# Recognizing a helical face and a strand edge on an LpdD-like protein

A binder at this site has two chemical problems to solve at once. Helices present hydrophobic side chains among charged ones, so covering the former means finding partners for the latter. Nearby, a strand offers backbone hydrogen bonds, which depend on the path of the binder's chain. The target is a bacterial LpdD-like chaperone-like domain-containing protein, and the binder is a nanobody. Every structure here is predicted, and every binding outcome is inferred from those predictions without measurement.

Target sequence: MVEYELTKGKGRVRIHATVNSMGSDLVVRIYNRNAHIGAVAIGDYDCEQERASVSVITRLGHKDDALAGEAAYLLSKSIKRAVCVIAGVHLDNITSEEIDKILANTRSAISEIVDVCNQQKHVN

Starting nanobody: QVQLVESGGGLVQPGGSLRLSCAASGFNFRISIMNWVRQPPGKGLEWVSGIFTSGLTATYADSVEGRFTIIRDNDKKMVYLQMTSLKTEDTAVYYCAKDGGGGAYEVGGLRGLDSEGQGTQVTVSS

Co-folded model of the target and the binder:
């Protein structure tokens, strides 16, 4: 079972991620302080086609669906497992610049999760 | 109101190239997954490609992978489809589409997509 957490960015655009195992699959929360669940995405890896398929459920009025979907896609494709992403990121009066930073911080978190998983599975 | 305006279609020979453009307005483009779909003559809609919000992650239908490249510019609210090695089977009206803002949807499929534009015709013929 893999359980850890990480933080990317500073101030209003800081993002937290937690990683837990569910069997061979991962459950990943991506959130900021005082947020609540905005969207859930599952990436389902097809070994035969070497592709990830992603389904997203978003709550009405929330904007976390694209973030959850991208994270589920990248994680599932990279680690070749099913990955469930639970996203809850909220900022009042968010600017376009802050959106870009949140997305960059999220991609940075995804990259670190992939690196940790690959180091644990590296052959040779 | 959501507006998606496609352009850049035309007549090309097999093996040729085209770049389609989509100008978006009326929604928060930066947080939307954007897609290209197409309708071949006499057939239903077919999903072609999608691109996640950052512009760094893209997905493609098997029939176009390796030949088409989807690109987005979040500052200009533009999506592009760079098409190369065009085949007669690529003849279609091409539409830009965004994923919906609520409920359930699939990335890489037609479910939950909003297409509002008139499309742009691509014809690949000798």
């Amino acid at each position: 079972m893999v359980e850890y957490e990480l933080t990317k960015g500073k101030g209003r655009v800081r993002i937290h991620a937690t990683v837990n195992s569910m069997g061979s699959d991962l459950v990943v929360r991506i959130y900021n302080r005082n947020a609540h669940i905005g969207a859930v995405a599952i990436g389902d890896y097809d070994c035969e086609q070497e592709r990830a398929s992603v389904s997203v459920i978003t709550r009405l009025g929330h904007k976390d669906d694209a973030l959850a979907g991208e994270a589920a896609y990248l994680l599932s494709k990279s680690i070749k497992r099913a990955v469930c992403v639970i996203a809850g990121v909220h900022l009042d009066n968010i600017t376009s610049e802050e959106i870009d930073k949140i997305l960059a911080n999220t991609r940075s978190a995804i990259s670190e999760i992939v690196d940790v998983c690959n180091q644990q599975k590296h052959v040779n | 109101q959501v507006q998606l305006v496609e352009s850049g279609g035309g007549l090309v020979q097999p093996g040729g190239s085209l770049r389609l453009s989509c100008a978006a307005s009326g929604f928060n483009f930066r947080i939307s997954i954007m897609n290209w779909v197409r309708q071949p003559p006499g057939k239903g809609l077919e999903w072609v490609s999608g691109i996640f919000t950052s512009g760094l992650t893209a997905t493609y239908a098997d029939s176009v992978e390796g030949r088409f490249t989807i690109i987005r510019d979040n500052d200009k609210k533009m999506v592009y489809l760079q098409m190369t090695s065009l085949k007669t089977e690529d003849t279609a009206v091409y539409y830009c589409a965004k994923d919906g803002g609520g409920g359930a949807y699939e990335v890489g499929g037609l479910r939950g997509l909003d297409s509002e534009g008139q499309g742009t015709q691509v014809t690949v013929s000798s």

Residues are numbered sequentially along each chain, without an antibody numbering scheme. In the starting model, the nanobody's first loop, CDR1, sets R30 against target D100 and I31 against target K63 and I99. Around CDR2, binder F52, T57 and T59 cover the helix bearing target E70 and Y73. In CDR3, binder G103, Y105 and V107 pair their backbones with target T58, V56 and V54. Each round applies changes chosen by a script to the working design, the best one so far.

## CDR2 and the helical face

Round 1 makes the change L56E, replacing a binder leucine that rests against target R107. The change appears inconsequential for predicted binding. The glutamate keeps that contact and adds a salt bridge to the arginine. The gain may be offset by the cost of drawing both charges away from water. The working design keeps its leucine.

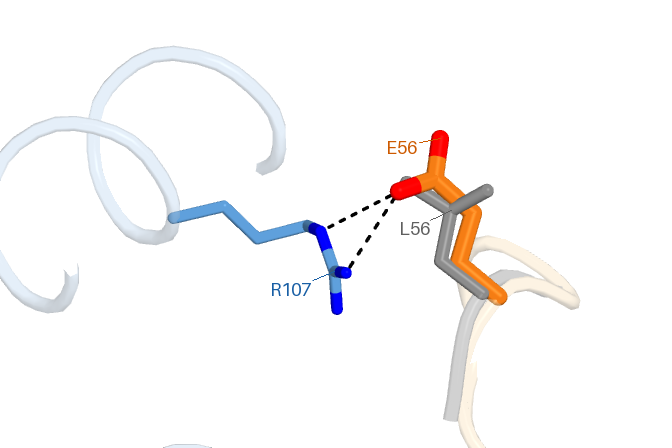
The change L56E beside target R107, with the old side chain in gray, the new one in orange and the target residue in blue. In every panel, a dashed line is a polar contact in that particular model; the text counts only contacts that most of the models share.

Round 2 tries L56E/E106G, altering the same leucine beside target R107 and a CDR3 glutamate that grazes target V54 and S55. Following these changes, the complex is predicted to be less stable, and neither is kept. The nanobody cannot be placed reliably, so there are no new contacts to read. Since L56E alone is neutral, suspicion falls on E106G: a flexible glycine between two strand-pairing residues could make that segment harder to order.

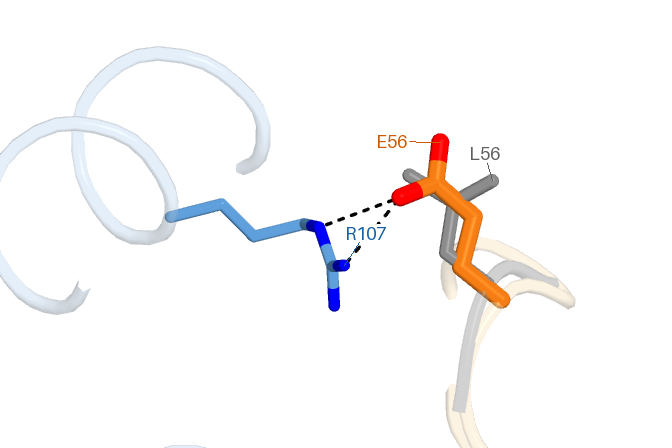
The L56E change of round 2, shown with target R107.

Round 3 evaluates T53A, at a threonine in light contact with target A66, E70 and L103. The resulting nanobody is predicted to bind more tightly than the working design. Alanine still brushes target A66 and L103 but no longer reaches E70. A small nonpolar group plausibly suits these hydrophobic neighbours better than a branched one carrying a hydroxyl. T53A is carried forward.

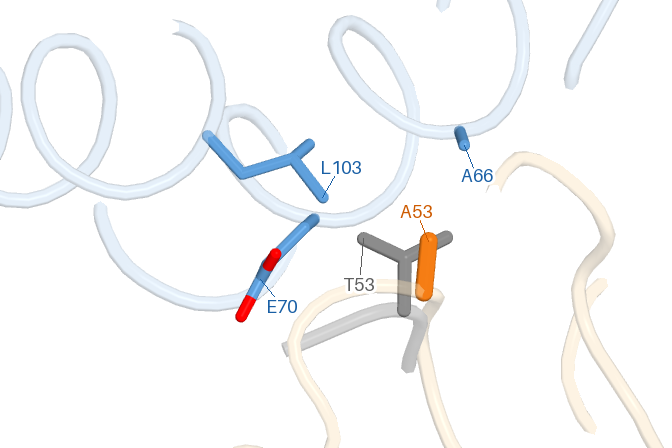
The change T53A among target A66, E70 and L103.

## CDR1 and the strand edge

Round 4 combines I31L/A104L. Binder I31 lies against target K63 and I99, while A104 just reaches target V56 and I57. The pair appears beneficial to predicted binding and joins the working design. Binder L31 keeps the same partners, and L104 extends its light contact to target S55. Leucine may fit better at the first site or cover more of the strand at the second, but this round cannot separate the two.

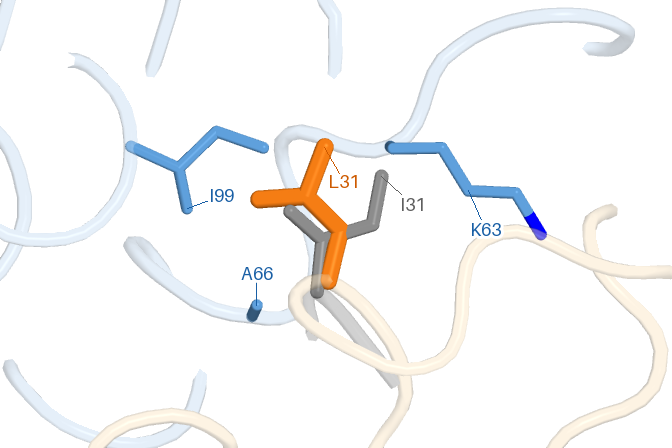
The change I31L with target K63, A66 and I99.

Round 5 introduces L104S/G109S. The leucine skims target S55, V56 and I57, and the glycine has no lasting target contact. Following these changes, the modelled complex is about equally stable, so neither is adopted. Binder S104 still grazes target V56 and I57, and S109 finds no steady partner. Elsewhere, binder A53 loses the packing against target L103 that it has in the working design. Either both changes matter little or their effects cancel.

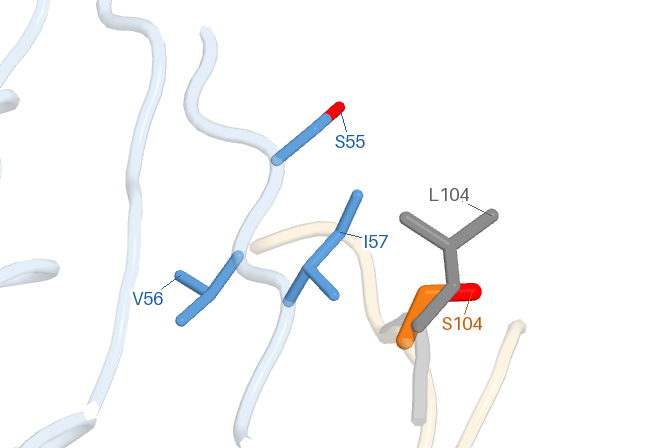
The L104S change of round 5 beside target S55, V56 and I57.

Round 6 evaluates L56E/L104S, replacing the leucine on target R107 and the one along target S55 to I57. The result is expected to bind about as tightly as the working design, which stays as it is. Binder E56 lies against the arginine, this time without a salt bridge, and S104 lightly touches target V56 and I57. Binder A53 again loses its packing on target L103. Strand pairing uses backbone atoms, which may explain why serine is tolerated at binder position 104 in these combinations.

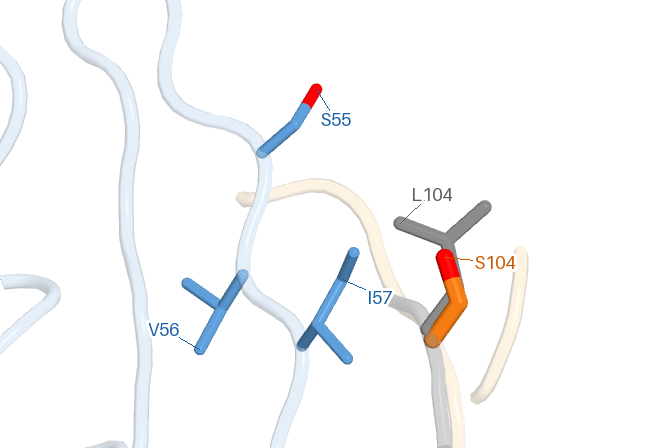
The L104S change of round 6 beside target S55, V56 and I57.

## The margins of CDR3 and CDR2

Round 7 makes the change L110P, at a leucine with no persistent target contact. It appears detrimental to predicted binding and is dropped. Proline has no steady partner either. Binder Y60 gains a backbone hydrogen bond to target R51, while A53 loses its packing against target L103. The harm is probably indirect, since proline restricts the backbone and could alter how CDR3 folds.

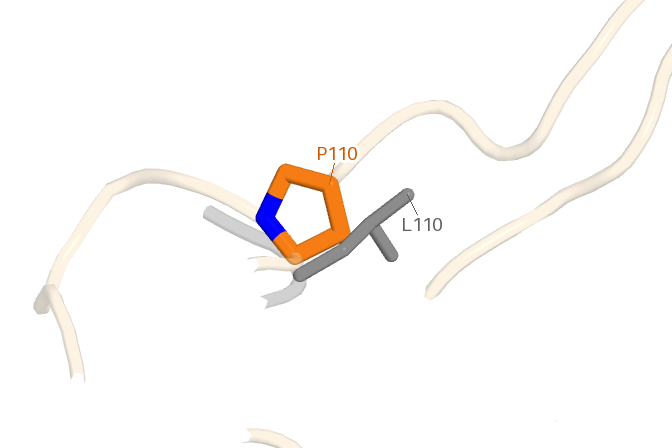
The change L110P, with no target residue near enough to be drawn.

Round 8 pairs L56E/G109S, at the leucine resting on target R107 and the glycine that lacks a target partner. Following these changes, the complex is predicted to be more stable, and both are kept. Binder E56 lies against the arginine, and S109 makes no steady contact. The packing of binder A53 on target L103 is lost, as is the salt bridge from binder E65 to target R51. These contacts do not explain the gain. Each change has already appeared in a neutral round, so the credit belongs to the pair in this setting.

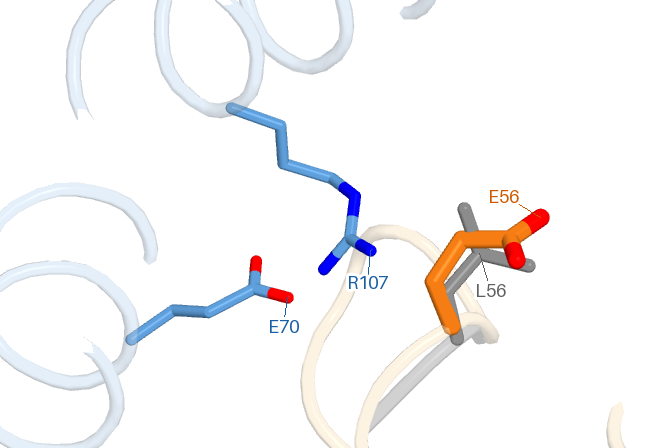
The L56E change of round 8 with target E70 and R107.

Round 9 evaluates A58L, at an alanine with no regular contact with the target. The resulting nanobody is a looser predicted binder than the working design, and alanine stays. Leucine only grazes target Y73. Its bulk may disturb the flanking binder residues T57 and T59, which lie on the helix.

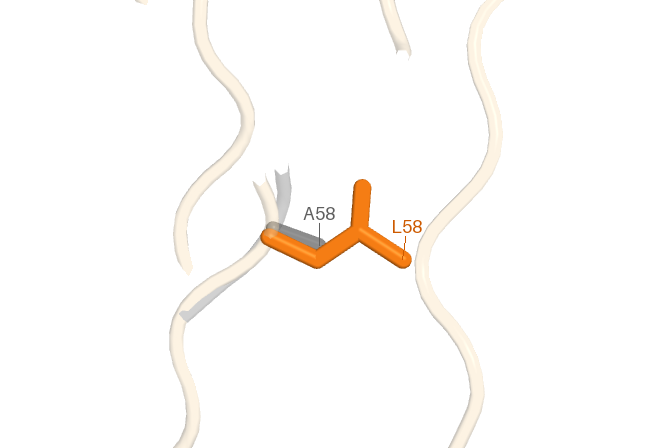
The change A58L, with no target residue close enough to show.

Round 10 tries A58L/L104S, changing that same alanine and the leucine that skims target S55, V56 and I57. The combination appears detrimental to computed binding and is discarded. Binder L58 has no steady contact, S104 brushes target V56 and I57, and Y105 gains a hydrogen bond to the backbone of target D65. A58L is the likelier cause, since it is unfavorable alone.

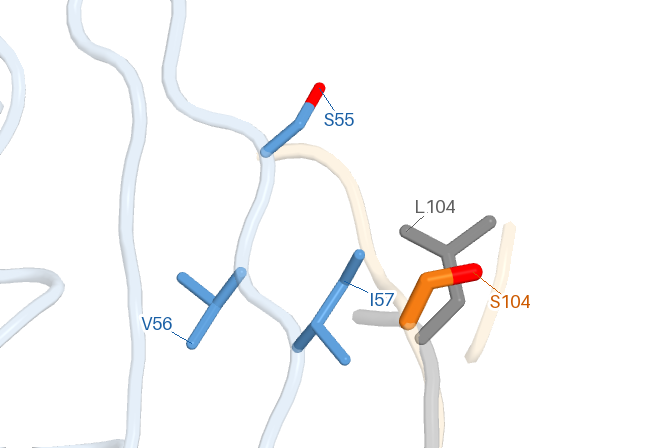
The L104S change of round 10 beside target S55, V56 and I57.

## The patch around target I99 and the target loop

Round 11 introduces L31W/T57N. Binder L31 sits against target K63 and I99. Binder T57 hydrogen-bonds to target E70 and R107 and lies against E70, Y73 and L74. Following these changes, the modelled complex is less stable, and both are rejected. Tryptophan adds target L67 and L103 to its partners, and binder A53 regains its packing on L103. Asparagine keeps the hydrogen bond to target E70 and the contacts with Y73 and L74, but loses the bond to R107 and the packing on E70. Crowding by the indole, the poorer fit of asparagine, or both could be responsible.

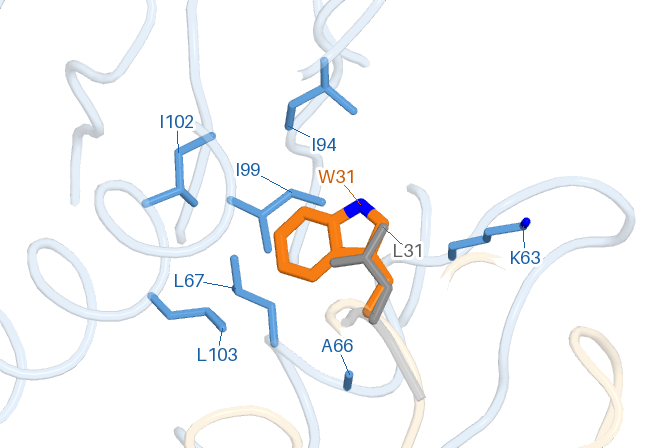
The change L31W among target K63, A66, L67, I94, I99, I102 and L103.

Round 12 evaluates L31I/G102Y, at the leucine on target K63 and I99 and a glycine that just reaches target T58. The result is predicted to bind about as tightly as the working design and is not adopted. Isoleucine keeps the same partners, while tyrosine settles against R59 and L60 in a target loop. That added surface may be offset by the loss of glycine's backbone freedom or by the return to isoleucine.

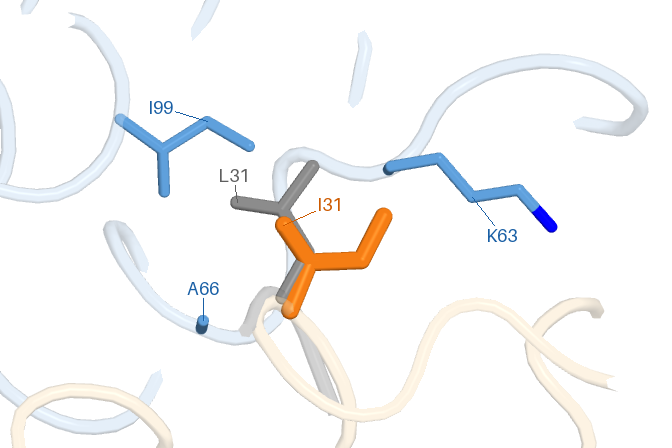
The L31I change of round 12 with target K63, A66 and I99.

Round 13 makes the change G101S, at a glycine in slight contact with target T58 and H62. It appears beneficial to predicted binding and is carried forward. Serine instead brushes target L60 and G61. Farther away, binder S54 gains packing against target R107, and binder E106 gains a hydrogen bond to target S55. With so little direct contact, serine may act by settling CDR3 and adjusting how the nanobody sits.

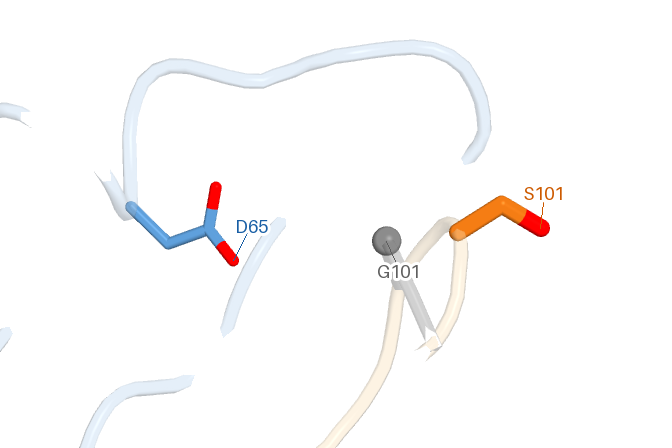
The change G101S, shown with target D65.

## Side chains flanking the strand and helices

Round 14 tries L31I/L104A, restoring the starting residues in place of the leucine on target K63 and I99 and the leucine along target S55 to I57. Following this reversal, the complex is predicted to be less stable, so both leucines stay. Binder I31 keeps its partners and I33 gains packing on target A66, but A104 grazes only target V56. Binder E106 loses both its hydrogen bond and its packing with target S55. This agrees with round 4 and hints that L104 supports the strand contact, although the two changes again come together.

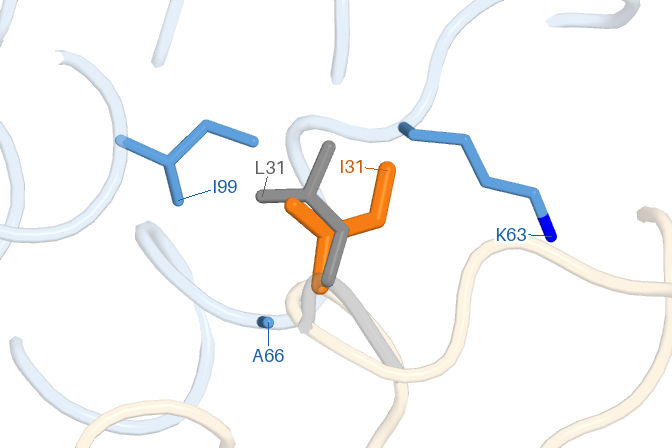
The L31I change of round 14 with target K63, A66 and I99.

Round 15 evaluates A58W, at an alanine that now lightly touches target Y73. The resulting nanobody is expected to bind more loosely than the working design and is set aside. For all its size, tryptophan also only grazes that tyrosine, and binder S54 loses its packing against target R107. As with leucine here, the bulk seems to disturb CDR2 while covering little more of the target.

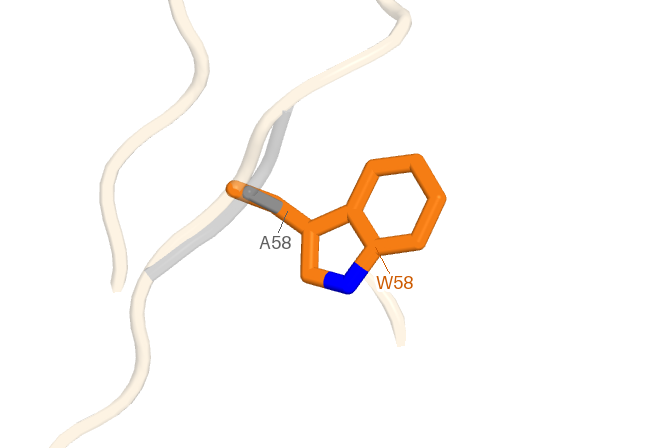
The change A58W, with no target residue near enough to be drawn.

## The interface as a whole

The best design is the one from round 13, carrying I31L/T53A/L56E/G101S/A104L/G109S. It is predicted to bind far better than the starting nanobody, with moderate confidence in the modelled interface.

Final nanobody: QVQLVESGGGLVQPGGSLRLSCAASGFNFRLSIMNWVRQPPGKGLEWVSGIFASGETATYADSVEGRFTIIRDNDKKMVYLQMTSLKTEDTAVYYCAKDGSGGLYEVGSLRGLDSEGQGTQVTVSS

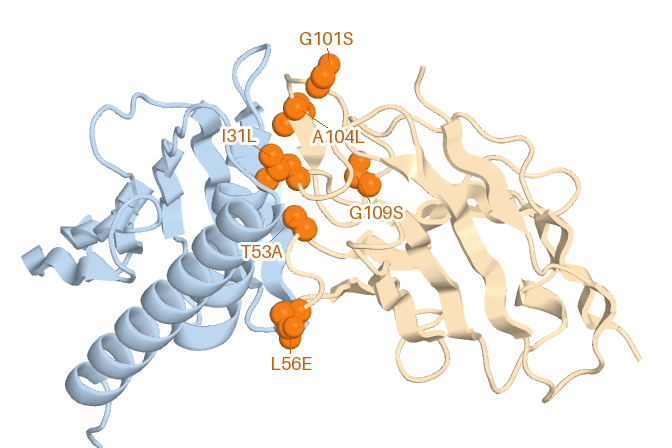
The whole final complex, with the target in pale blue, the binder in pale orange and the side chains that differ from the start as orange spheres.

On the helices, the predictions favor close packing bordered by polar partners. Binder L31 supplies a medium-sized aliphatic group for target K63 and I99, while aromatic F52 joins T57 and T59 around target Y73. The small hydroxyl-bearing binder residues S54 and T57 hydrogen-bond to target E70, and S54 also bonds to target R107. Binder E56, favored together with S109, rests on the same arginine. Salt bridges join binder R30, D62 and D99 to target D100, R51 and K63 respectively, although D99 also lies near the like charge of target D65.

Along the strand, the predictions favor a CDR3 that pairs through the backbones of G103, Y105 and V107, with serine at 101, a glutamate at 106 to meet target S55, and leucine at 104 in company with L31. They favor alanine at binder positions 53 and 58. They disfavor bulk at 58, proline at 110, the combination L31W/T57N and, probably, glycine at 106. An added contact is not enough to improve predicted binding here, and small changes that seem to help the loops sit well can do more than a large side chain.